# Shaping a minibinder against a bacterial glutathione transferase

The target was a glutathione transferase from Steroidobacter agaridevorans, possibly one domain of it, and the binder was a 76-residue miniprotein.

Target: MKLYGHFISVTTLQVVTLLCAKNHRAELVIVDVFAREQKKPQHLARHPFGHIPVIEDDGFWLYETHAILRYLDARLPGPLHSPTVLRDRARMDQWLCIEQNYLVPAAKKIMARDYAKMMGQPDPGEGIVEAGKRELPVALDQFGAWIANKPYVAGDTFSLADICWWAMLRQMSQMKPLDDSRILPWWTRVDGRTECRQAVEILASADPGPRL

Starting binder: MVTLKEIAENLLEILEEDGLDNNKDVIKKFKILAKLAEENSDDPKIQRKIAKLIYEIIKSSGFSGIAALFQFAISD

The predicted pose of the binder on its target:
């Protein structure tokens, strides 16, 4: 199995965290995002939207992080991180959708002008940044209200929703999501897990070197 | 299409606007990156050094806005 990713990618961290939870080894193939390798024809044939991560498993190519996580959780031996109880699984799926549709887009909007400037792209304007600044607090408040008195997002068991929210909030420190007293206990619990520590260390120890 | 040099120059502008960390290693790497970007070299060895410096600055930033920018740009 090959994982096409990068050590700075939060979504690569999400996949590596699940692999650690499964005690599984994959070959980490570094995509040189600073040389824009993800936008070149070879990678566009693997991910038509020019993003990471991508997996290859015995000739099976798959992109979209949430799809990758669900595939690997079912495919690999070891404990399931998708609840078997229907309503707990529905909560996992709900909060995976909220992360993808409300959390990540709001954060992207806040960073949109700085990203465009870095990439030499046209300024998307202040309106998109203002929209993100209105949307992000709503997503974080809904998560805070949900997680305040729960050990994990889907209830009593650690799941794919915890992996995705933990990794994403870990990256959003400048937006101060961990200043919320409802979120911090859950985040500290998840961050202290062996698989989360191992995944952070694996990516921290990666030395891709730039490829030009 | 944006070049690696253009990315480096734009990153330097963002860091100057947001302020530098008090991390001496980040400040040192920032100064080296600024010098190499000013030289405007097409030499593959220089471009590889620019890419490595961008990577090391972002790695050292942790939860900085610069790391967030790259993660949102490259991630699903």
């Amino acid at each position: 199995m090959k994982l096409y990713g990068h050590f700075i990618s939060v979504t690569t961290l999400q996949v590596v965290t699940l692999l650690c939870a499964k005690n599984h080894r994959a070959e980490l193939v570094i995509v040189d995002v600073f040389a824009r390798e993800q936008k070149k024809p070879q990678h566009l044939a693997r991910h038509p939207f020019g993003h990471i991560p991508v997996i290859e498993d015995d000739g099976f190519w798959l992109y979209e992080t949430h799809a990758i996580l669900r595939y690997l959780d079912a495919r690999l031996p070891g404990p399931l991180h998708s609840p078997t109880v229907l309503r707990d699984r529905a909560r996992m799926d709900q909060w995976l959708c909220i992360e993808q549709n409300y959390l990540v887009p709001a954060a992207k909007k806040i960073m949109a002008r700085d990203y465009a400037k870095m990439m030499g792209q046209p300024d998307p304007g202040e309106g998109i940044v203002e929209a993100g600044k209105r949307e992000l607090p709503v997503a974080l408040d809904q998560f805070g209200a949900w997680i305040a008195n729960k050990p994990y997002v889907a209830g009593d068991t650690f799941s794919l929703a915890d992996i995705c929210w933990w990794a994403m909030l870990r990256q959003m420190s400048q937006m101060k999501p961990l200043d919320d007293s409802r979120i911090l206990p859950w985040w500290t619990r998840v961050d202290g897990r062996t698989e989360c520590r191992q995944a952070v260390e694996i990516l921290a120890s990666a030395d891709p070197g730039p490829r030009l | 299409m944006v070049t690696l040099k253009e990315i480096a120059e734009n990153l330097l502008e963002i860091l100057e606007e947001d302020g530098l960390d008090n991390n001496k290693d980040v400040i040192k790497k920032f100064k080296i990156l600024a010098k190499l970007a000013e030289e405007n070299s097409d030499d593959p060895k220089i471009q590889r050094k620019i890419a490595k410096l961008i990577y090391e600055i972002i790695k050292s930033s942790g939860f900085s806005g610069i790391a967030a920018l790259f993660q949102f740009a490259i991630s699903d």

The site included hydrophobic target residues (Phe7, Ile8, Phe34, Met111, Tyr115, Met118), polar and charged ones (Asp32, His51, Lys117, Gln171, Gln174), and a loop around Pro208. Every structure and binding outcome here was computed, not measured.

Each mutant was compared with the parent, meaning the best design up to that point. Three-letter names denote target residues unless marked as the binder's.

## 1. Positions 52 and 71

The starting binder had no reliable pose, so its contacts were unknown. Consider lysine 52 to arginine (helix 3) with glutamine 71 to glutamate (helix 4), which greatly improved predicted binding. The arginine lay against Phe7 and Phe34 and formed a salt bridge with Asp207, while the glutamate touched Ile8. Either could have helped seat the binder, and both were carried forward.

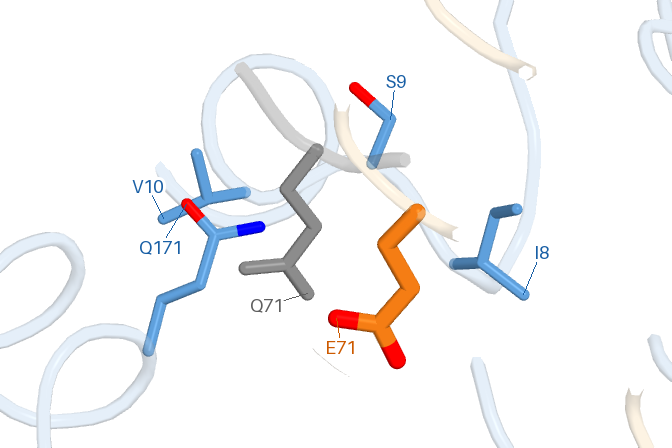
Glutamine 71 to glutamate near target Ile8, Ser9, Val10 and Gln171, with the old side chain gray, the new one orange and target residues blue. Dashes in these pictures mark polar contacts in a single prediction; the description keeps to bonds found in a majority of the models.

## 2. Positions 7 and 71

Isoleucine 7, in helix 1, touched Met118, and glutamate 71 touched Ile8. With isoleucine 7 to aspartate and glutamate 71 to proline installed, the binder was predicted to be far inferior. No dependable pose emerged. Charge against methionine and proline within a helix were both plausible causes.

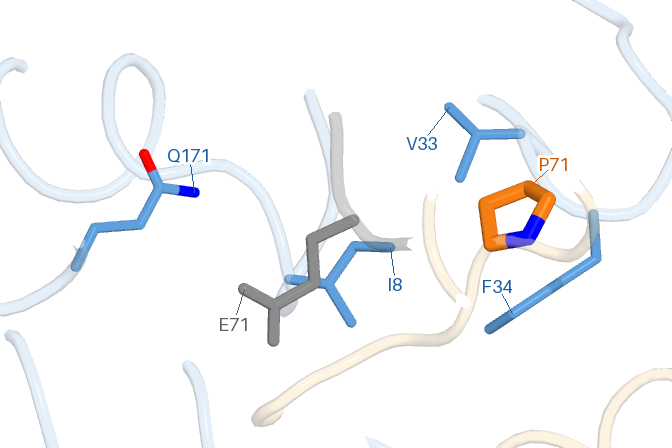
Glutamate 71 to proline, with target Ile8, Val33, Phe34 and Gln171.

## 3. Position 69

Leucine 69, in helix 4, rested against Met111, Asp114, Tyr115 and Met118. The computed read on leucine 69 to threonine was a loss in affinity. Threonine kept the same neighbors, and the binder's Asp76 gained a salt bridge with Lys108. A smaller, more polar side chain probably covered this largely hydrophobic patch less well.

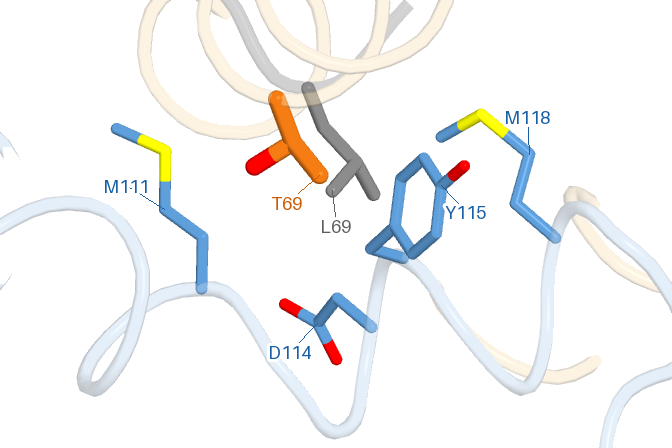
Leucine 69 to threonine, with target Met111, Asp114, Tyr115 and Met118.

## 4. Positions 7 and 55

Isoleucine 7 met Met118, while tyrosine 55, in helix 3, covered Ile8 and Phe34. Consider isoleucine 7 to alanine with tyrosine 55 to valine, which sharply worsened predicted binding. The pose became uncertain, perhaps because both substitutions removed bulk facing hydrophobic target residues.

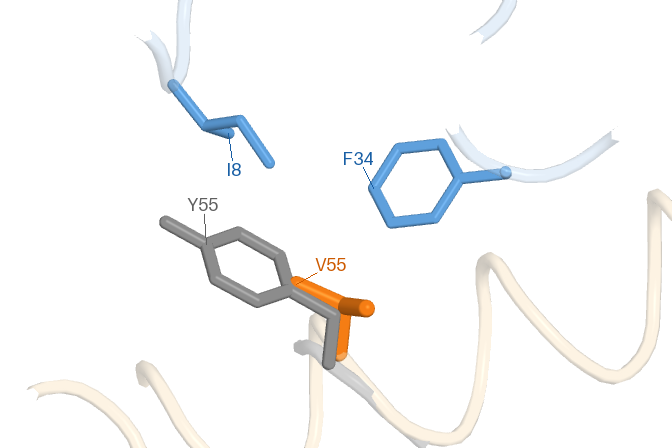
Tyrosine 55 to valine, with target Ile8 and Phe34.

## 5. Position 76

Aspartate 76, the binder's last residue, touched His51. With aspartate 76 to asparagine installed, the model predicted an inferior binder. It could not be placed reliably, and the contacts did not explain why.

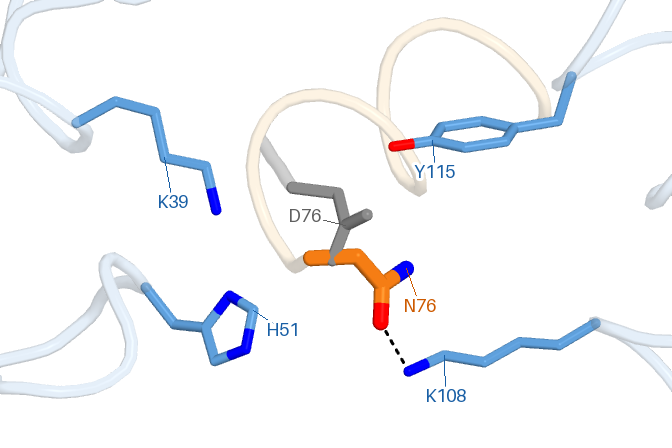
Aspartate 76 to asparagine, with target Lys39, His51, Lys108 and Tyr115.

## 6. Positions 17 and 48

Glutamate 17 (helix 1) formed a salt bridge with Lys117, and arginine 48 (helix 3) formed one with Asp32 while touching Ala35. Glutamate 17 to alanine with arginine 48 to methionine probably made no real difference to computed affinity. Alanine made no lasting contact, and methionine lay against Ile30, Asp32 and Pro208. That packing, or relief of repulsion between the binder's Asp18 and target Asp114, may have offset the lost bridges. The parent stayed.

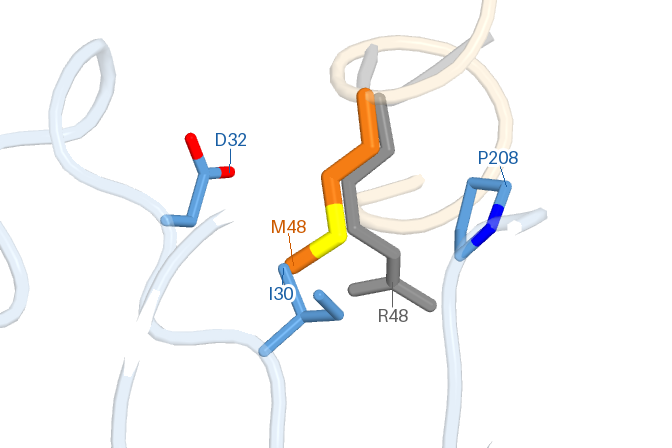
Arginine 48 to methionine, with target Ile30, Asp32 and Pro208.

## 7. Positions 70 and 76

Phenylalanine 70, in helix 4, met Phe34, and aspartate 76 met His51. Consider phenylalanine 70 to tyrosine with aspartate 76 to glutamate, which made predicted binding much worse. No trustworthy pose remained. A hydroxyl in hydrophobic surroundings could have been costly, but this pair could not establish that.

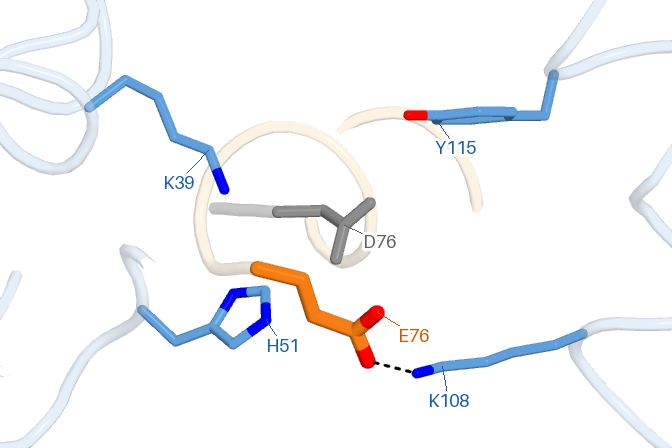
Aspartate 76 to glutamate, with target Lys39, His51, Lys108 and Tyr115.

## 8. Positions 13 and 76

Glutamate 13, in helix 1, formed a salt bridge with Lys117, and aspartate 76 touched His51. With glutamate 13 to arginine and aspartate 76 to glutamate installed, the binder was predicted to be roughly equivalent. Arginine found no steady partner, while the new glutamate's backbone hydrogen-bonded to Lys39. Neither was kept, but this tolerance pointed toward tyrosine 70 as the previous mutant's problem.

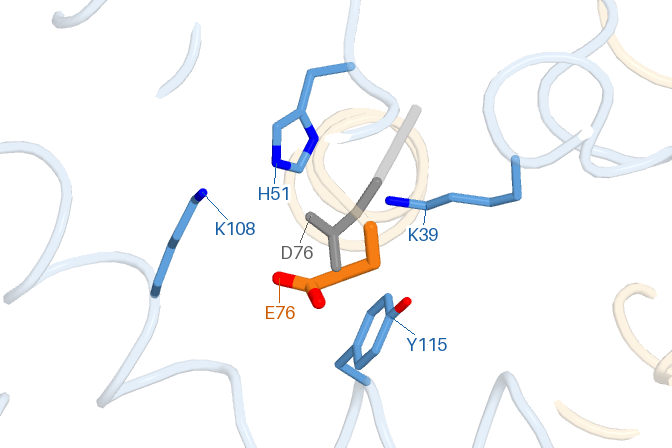
Aspartate 76 to glutamate, beside target Lys39, His51, Lys108 and Tyr115.

## 9. Positions 48 and 65

Arginine 48 paired with Asp32, and glycine 65, in helix 4, only grazed Gln174. The computed read on arginine 48 to leucine with glycine 65 to glutamate was a gain in affinity. Leucine settled against Ile30, Asp32 and Pro208, and glutamate against Gln174. The binder's Ile7 also reached Phe34 and Met119. Added packing, or a steadier helix without glycine, may have helped. This mutant became the parent.

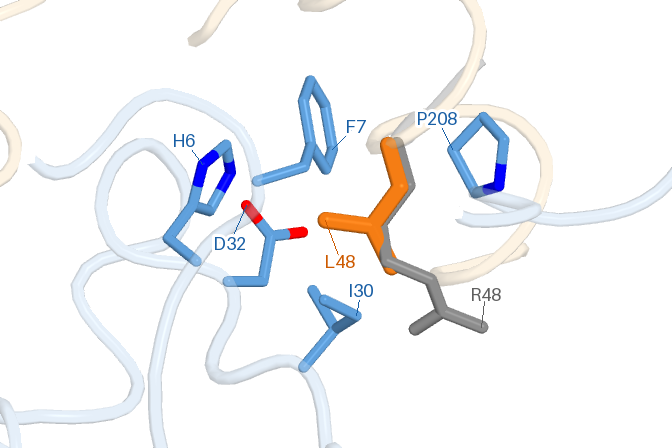
Arginine 48 to leucine, with target His6, Phe7, Ile30, Asp32 and Pro208.

## 10. Positions 10 and 71

Asparagine 10, in helix 1, hydrogen-bonded to the backbone of Lys117 and Met118. Glutamate 71 lay against Gln171 and bonded to it through its own backbone. Consider asparagine 10 to glutamine with glutamate 71 to alanine, which greatly worsened predicted binding. The pose was no longer reliable. The longer amide may have overshot its partners, or alanine may have offered too little surface.

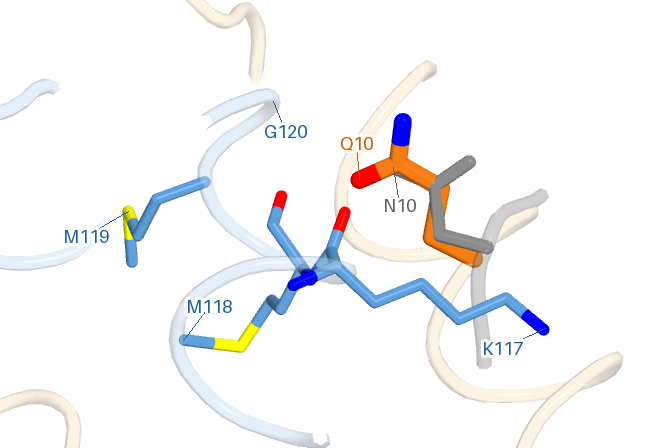
Asparagine 10 to glutamine, with target Lys117, Met118, Met119 and Gly120.

## 11. Position 74

Isoleucine 74, in helix 4, sat among His6, Ile8, Ser9, Val33 and Phe34. With isoleucine 74 to alanine installed, the binder was predicted to be superior. Alanine still touched His6, Ile8 and Phe34. New hydrogen bonds joined the binder's Ser75 to the Val10 backbone and its Asp76 to Tyr115, although the Lys108 salt bridge disappeared. The smaller residue probably let the helix end settle more comfortably, and it was kept.

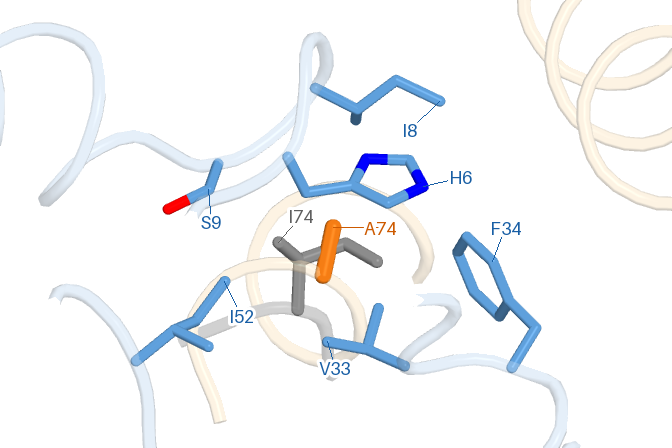
Isoleucine 74 to alanine, with target His6, Ile8, Ser9, Val33, Phe34 and Ile52.

## 12. Positions 11 and 44

Leucine 11 (helix 1) touched Met118, and proline 44 (helix 3) just brushed Asp32. Leucine 11 to methionine with proline 44 to tryptophan came out as a predicted loss in affinity. Methionine kept Met118 and tryptophan reached Arg211, while the binder's Ile46 lost Leu212. These contacts offered no clear explanation.

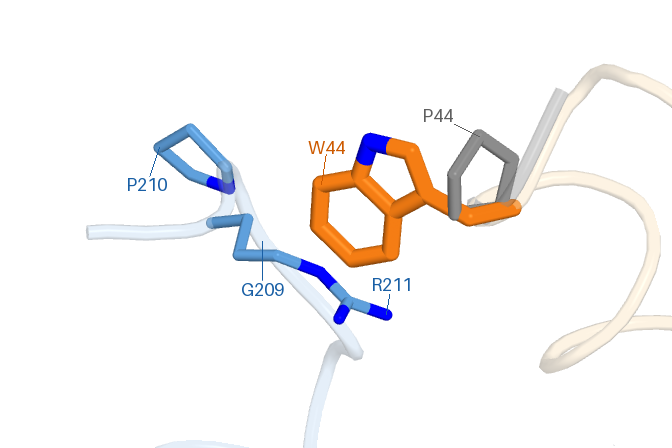
Proline 44 to tryptophan, with target Gly209, Pro210 and Arg211.

## 13. Positions 52 and 76

Arginine 52 now touched Phe7 and hydrogen-bonded to the backbone of Leu203, Ala204 and Ala206. Aspartate 76 had a salt bridge with Arg36 and hydrogen bonds to His51 and Tyr115. Consider arginine 52 to lysine with aspartate 76 to glutamine, which improved predicted binding. Lysine kept Phe7, Ala204 and Ala206 and added Pro208. Glutamine lay against Tyr115, its backbone still bonded to His51, and the binder's Ser75 gained a hydrogen bond to Ser9. A better fit may have outweighed the lost bridge. Both substitutions entered the parent.

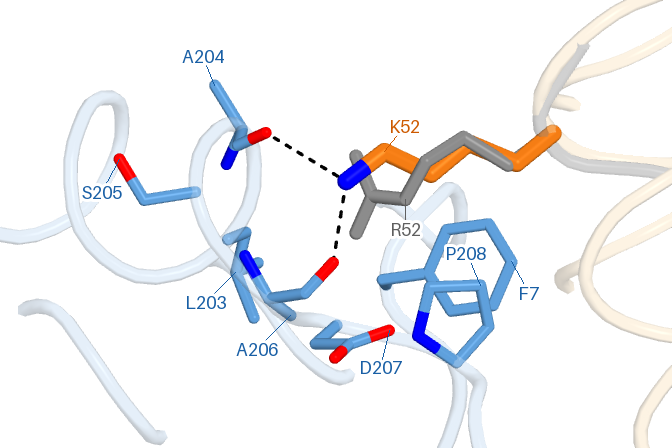
Arginine 52 to lysine, with target Phe7 and Leu203 through Pro208.

## 14. Positions 65 and 76

Glutamate 65 touched Gln174, and glutamine 76 engaged His51 and Tyr115. With glutamate 65 to valine and glutamine 76 to histidine installed, the model predicted a far inferior binder. It found no settled pose. Valine suits helices poorly and histidine is less flexible than glutamine, so either could have been responsible.

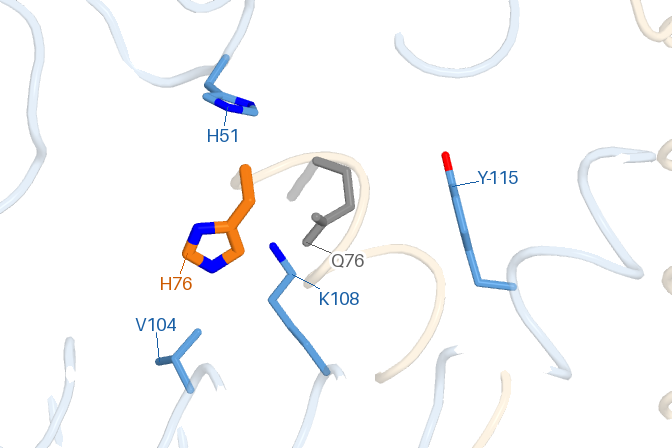
Glutamine 76 to histidine, with target His51, Val104, Lys108 and Tyr115.

## 15. Positions 45 and 48

In helix 3, lysine 45 touched Pro210, and leucine 48 touched Ile30, Asp32 and Pro208. The computed read on lysine 45 to proline with leucine 48 to phenylalanine was a loss in affinity. Proline met Arg211, and phenylalanine traded Asp32 for His6 and Phe7. The binder's Lys52, Phe70 and Glu71 lost Pro208, Met118 and Ile8 respectively, suggesting that the ring or the proline disturbed the wider fit.

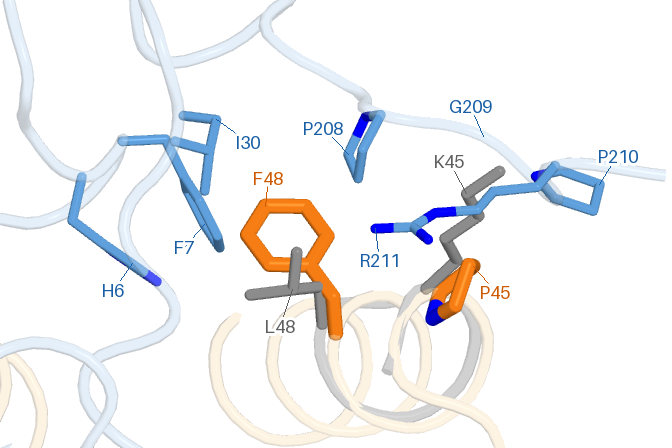
Leucine 48 to phenylalanine and lysine 45 to proline, with target His6, Phe7, Ile30 and Pro208 through Arg211.

## 16. Positions 13 and 65

Glutamate 13 paired with Lys117, and glutamate 65 touched Gln174. Consider glutamate 13 to glutamine with glutamate 65 to isoleucine, which sharply worsened predicted binding. Glutamine still touched Lys117 and isoleucine added Met111, but the pose shifted, pulling the binder's Ile7 off Phe34 and its Leu48 off Ile30. Since position 13 had tolerated arginine, the likelier cause was isoleucine, which is beta-branched like valine.

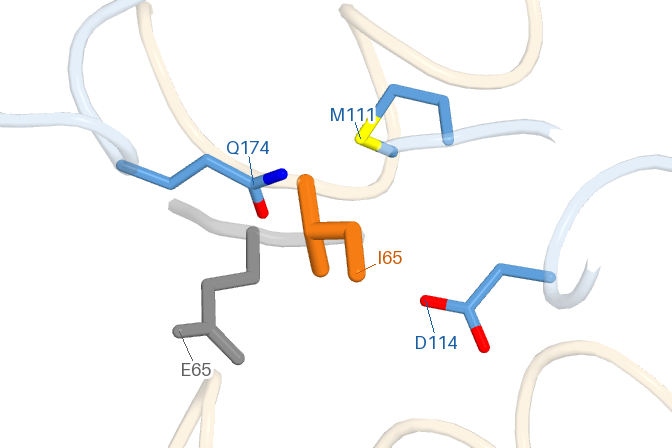
Glutamate 65 to isoleucine, with target Met111, Asp114 and Gln174.

## 17. Positions 69 and 70

Leucine 69 lay against Asp114, Tyr115 and Met118, and phenylalanine 70 against Ile8, Phe34 and Met118. With leucine 69 to tryptophan and phenylalanine 70 to histidine installed, the binder was predicted to be far inferior. Tryptophan turned to Ala107, Met111, Gln171 and Met172, while histidine touched Phe34 and Tyr115. Both left Met118, suggesting too much bulk at 69, too much polarity at 70, or both.

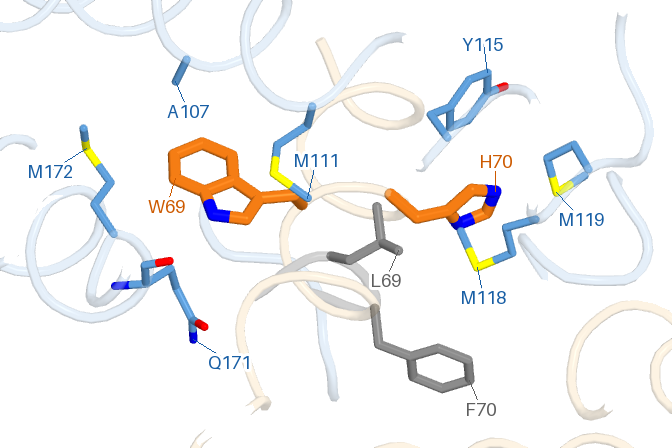
Leucine 69 to tryptophan and phenylalanine 70 to histidine, with target residues including Met111, Tyr115, Met118 and Gln171.

## What this target wants

Mutant 13 was the best design, with a confidently modelled interface and far better predicted binding than the start. It carried leucine 48, glutamate 65, glutamate 71, alanine 74 and glutamine 76, with position 52 back at its original lysine.

Final binder: MVTLKEIAENLLEILEEDGLDNNKDVIKKFKILAKLAEENSDDPKIQLKIAKLIYEIIKSSGFSEIAALFEFAASQ

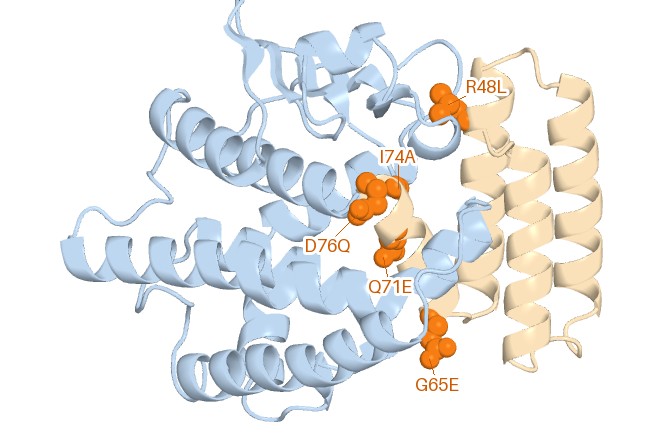
The final complex, with the target pale blue, the binder pale orange and side chains that differ from the start as orange spheres.

The predictions favored hydrophobic coverage of target Ile8, Phe34, Tyr115 and Met118, supplied by the binder's Ile7, Leu11, Tyr55, Leu69 and Phe70. Size mattered, with leucine preferred to threonine at 69 and alanine to isoleucine at 74. Leucine 48 suited the surface between Ile30 and Pro208.

Around this core, the favored designs used the binder's Asn10, Lys52 and Ser75 to hydrogen-bond to the target backbone, glutamates at 65 and 71 beside Gln174 and Gln171, and glutamine 76 by His51 and Tyr115. Individual salt bridges seemed replaceable.

The predictions argued against beta-branched residues at 65, polar rings at 70, proline within helix 4, and shrinking the hydrophobic residues at 7 and 55, although each of those lessons came from paired substitutions and remained an inference.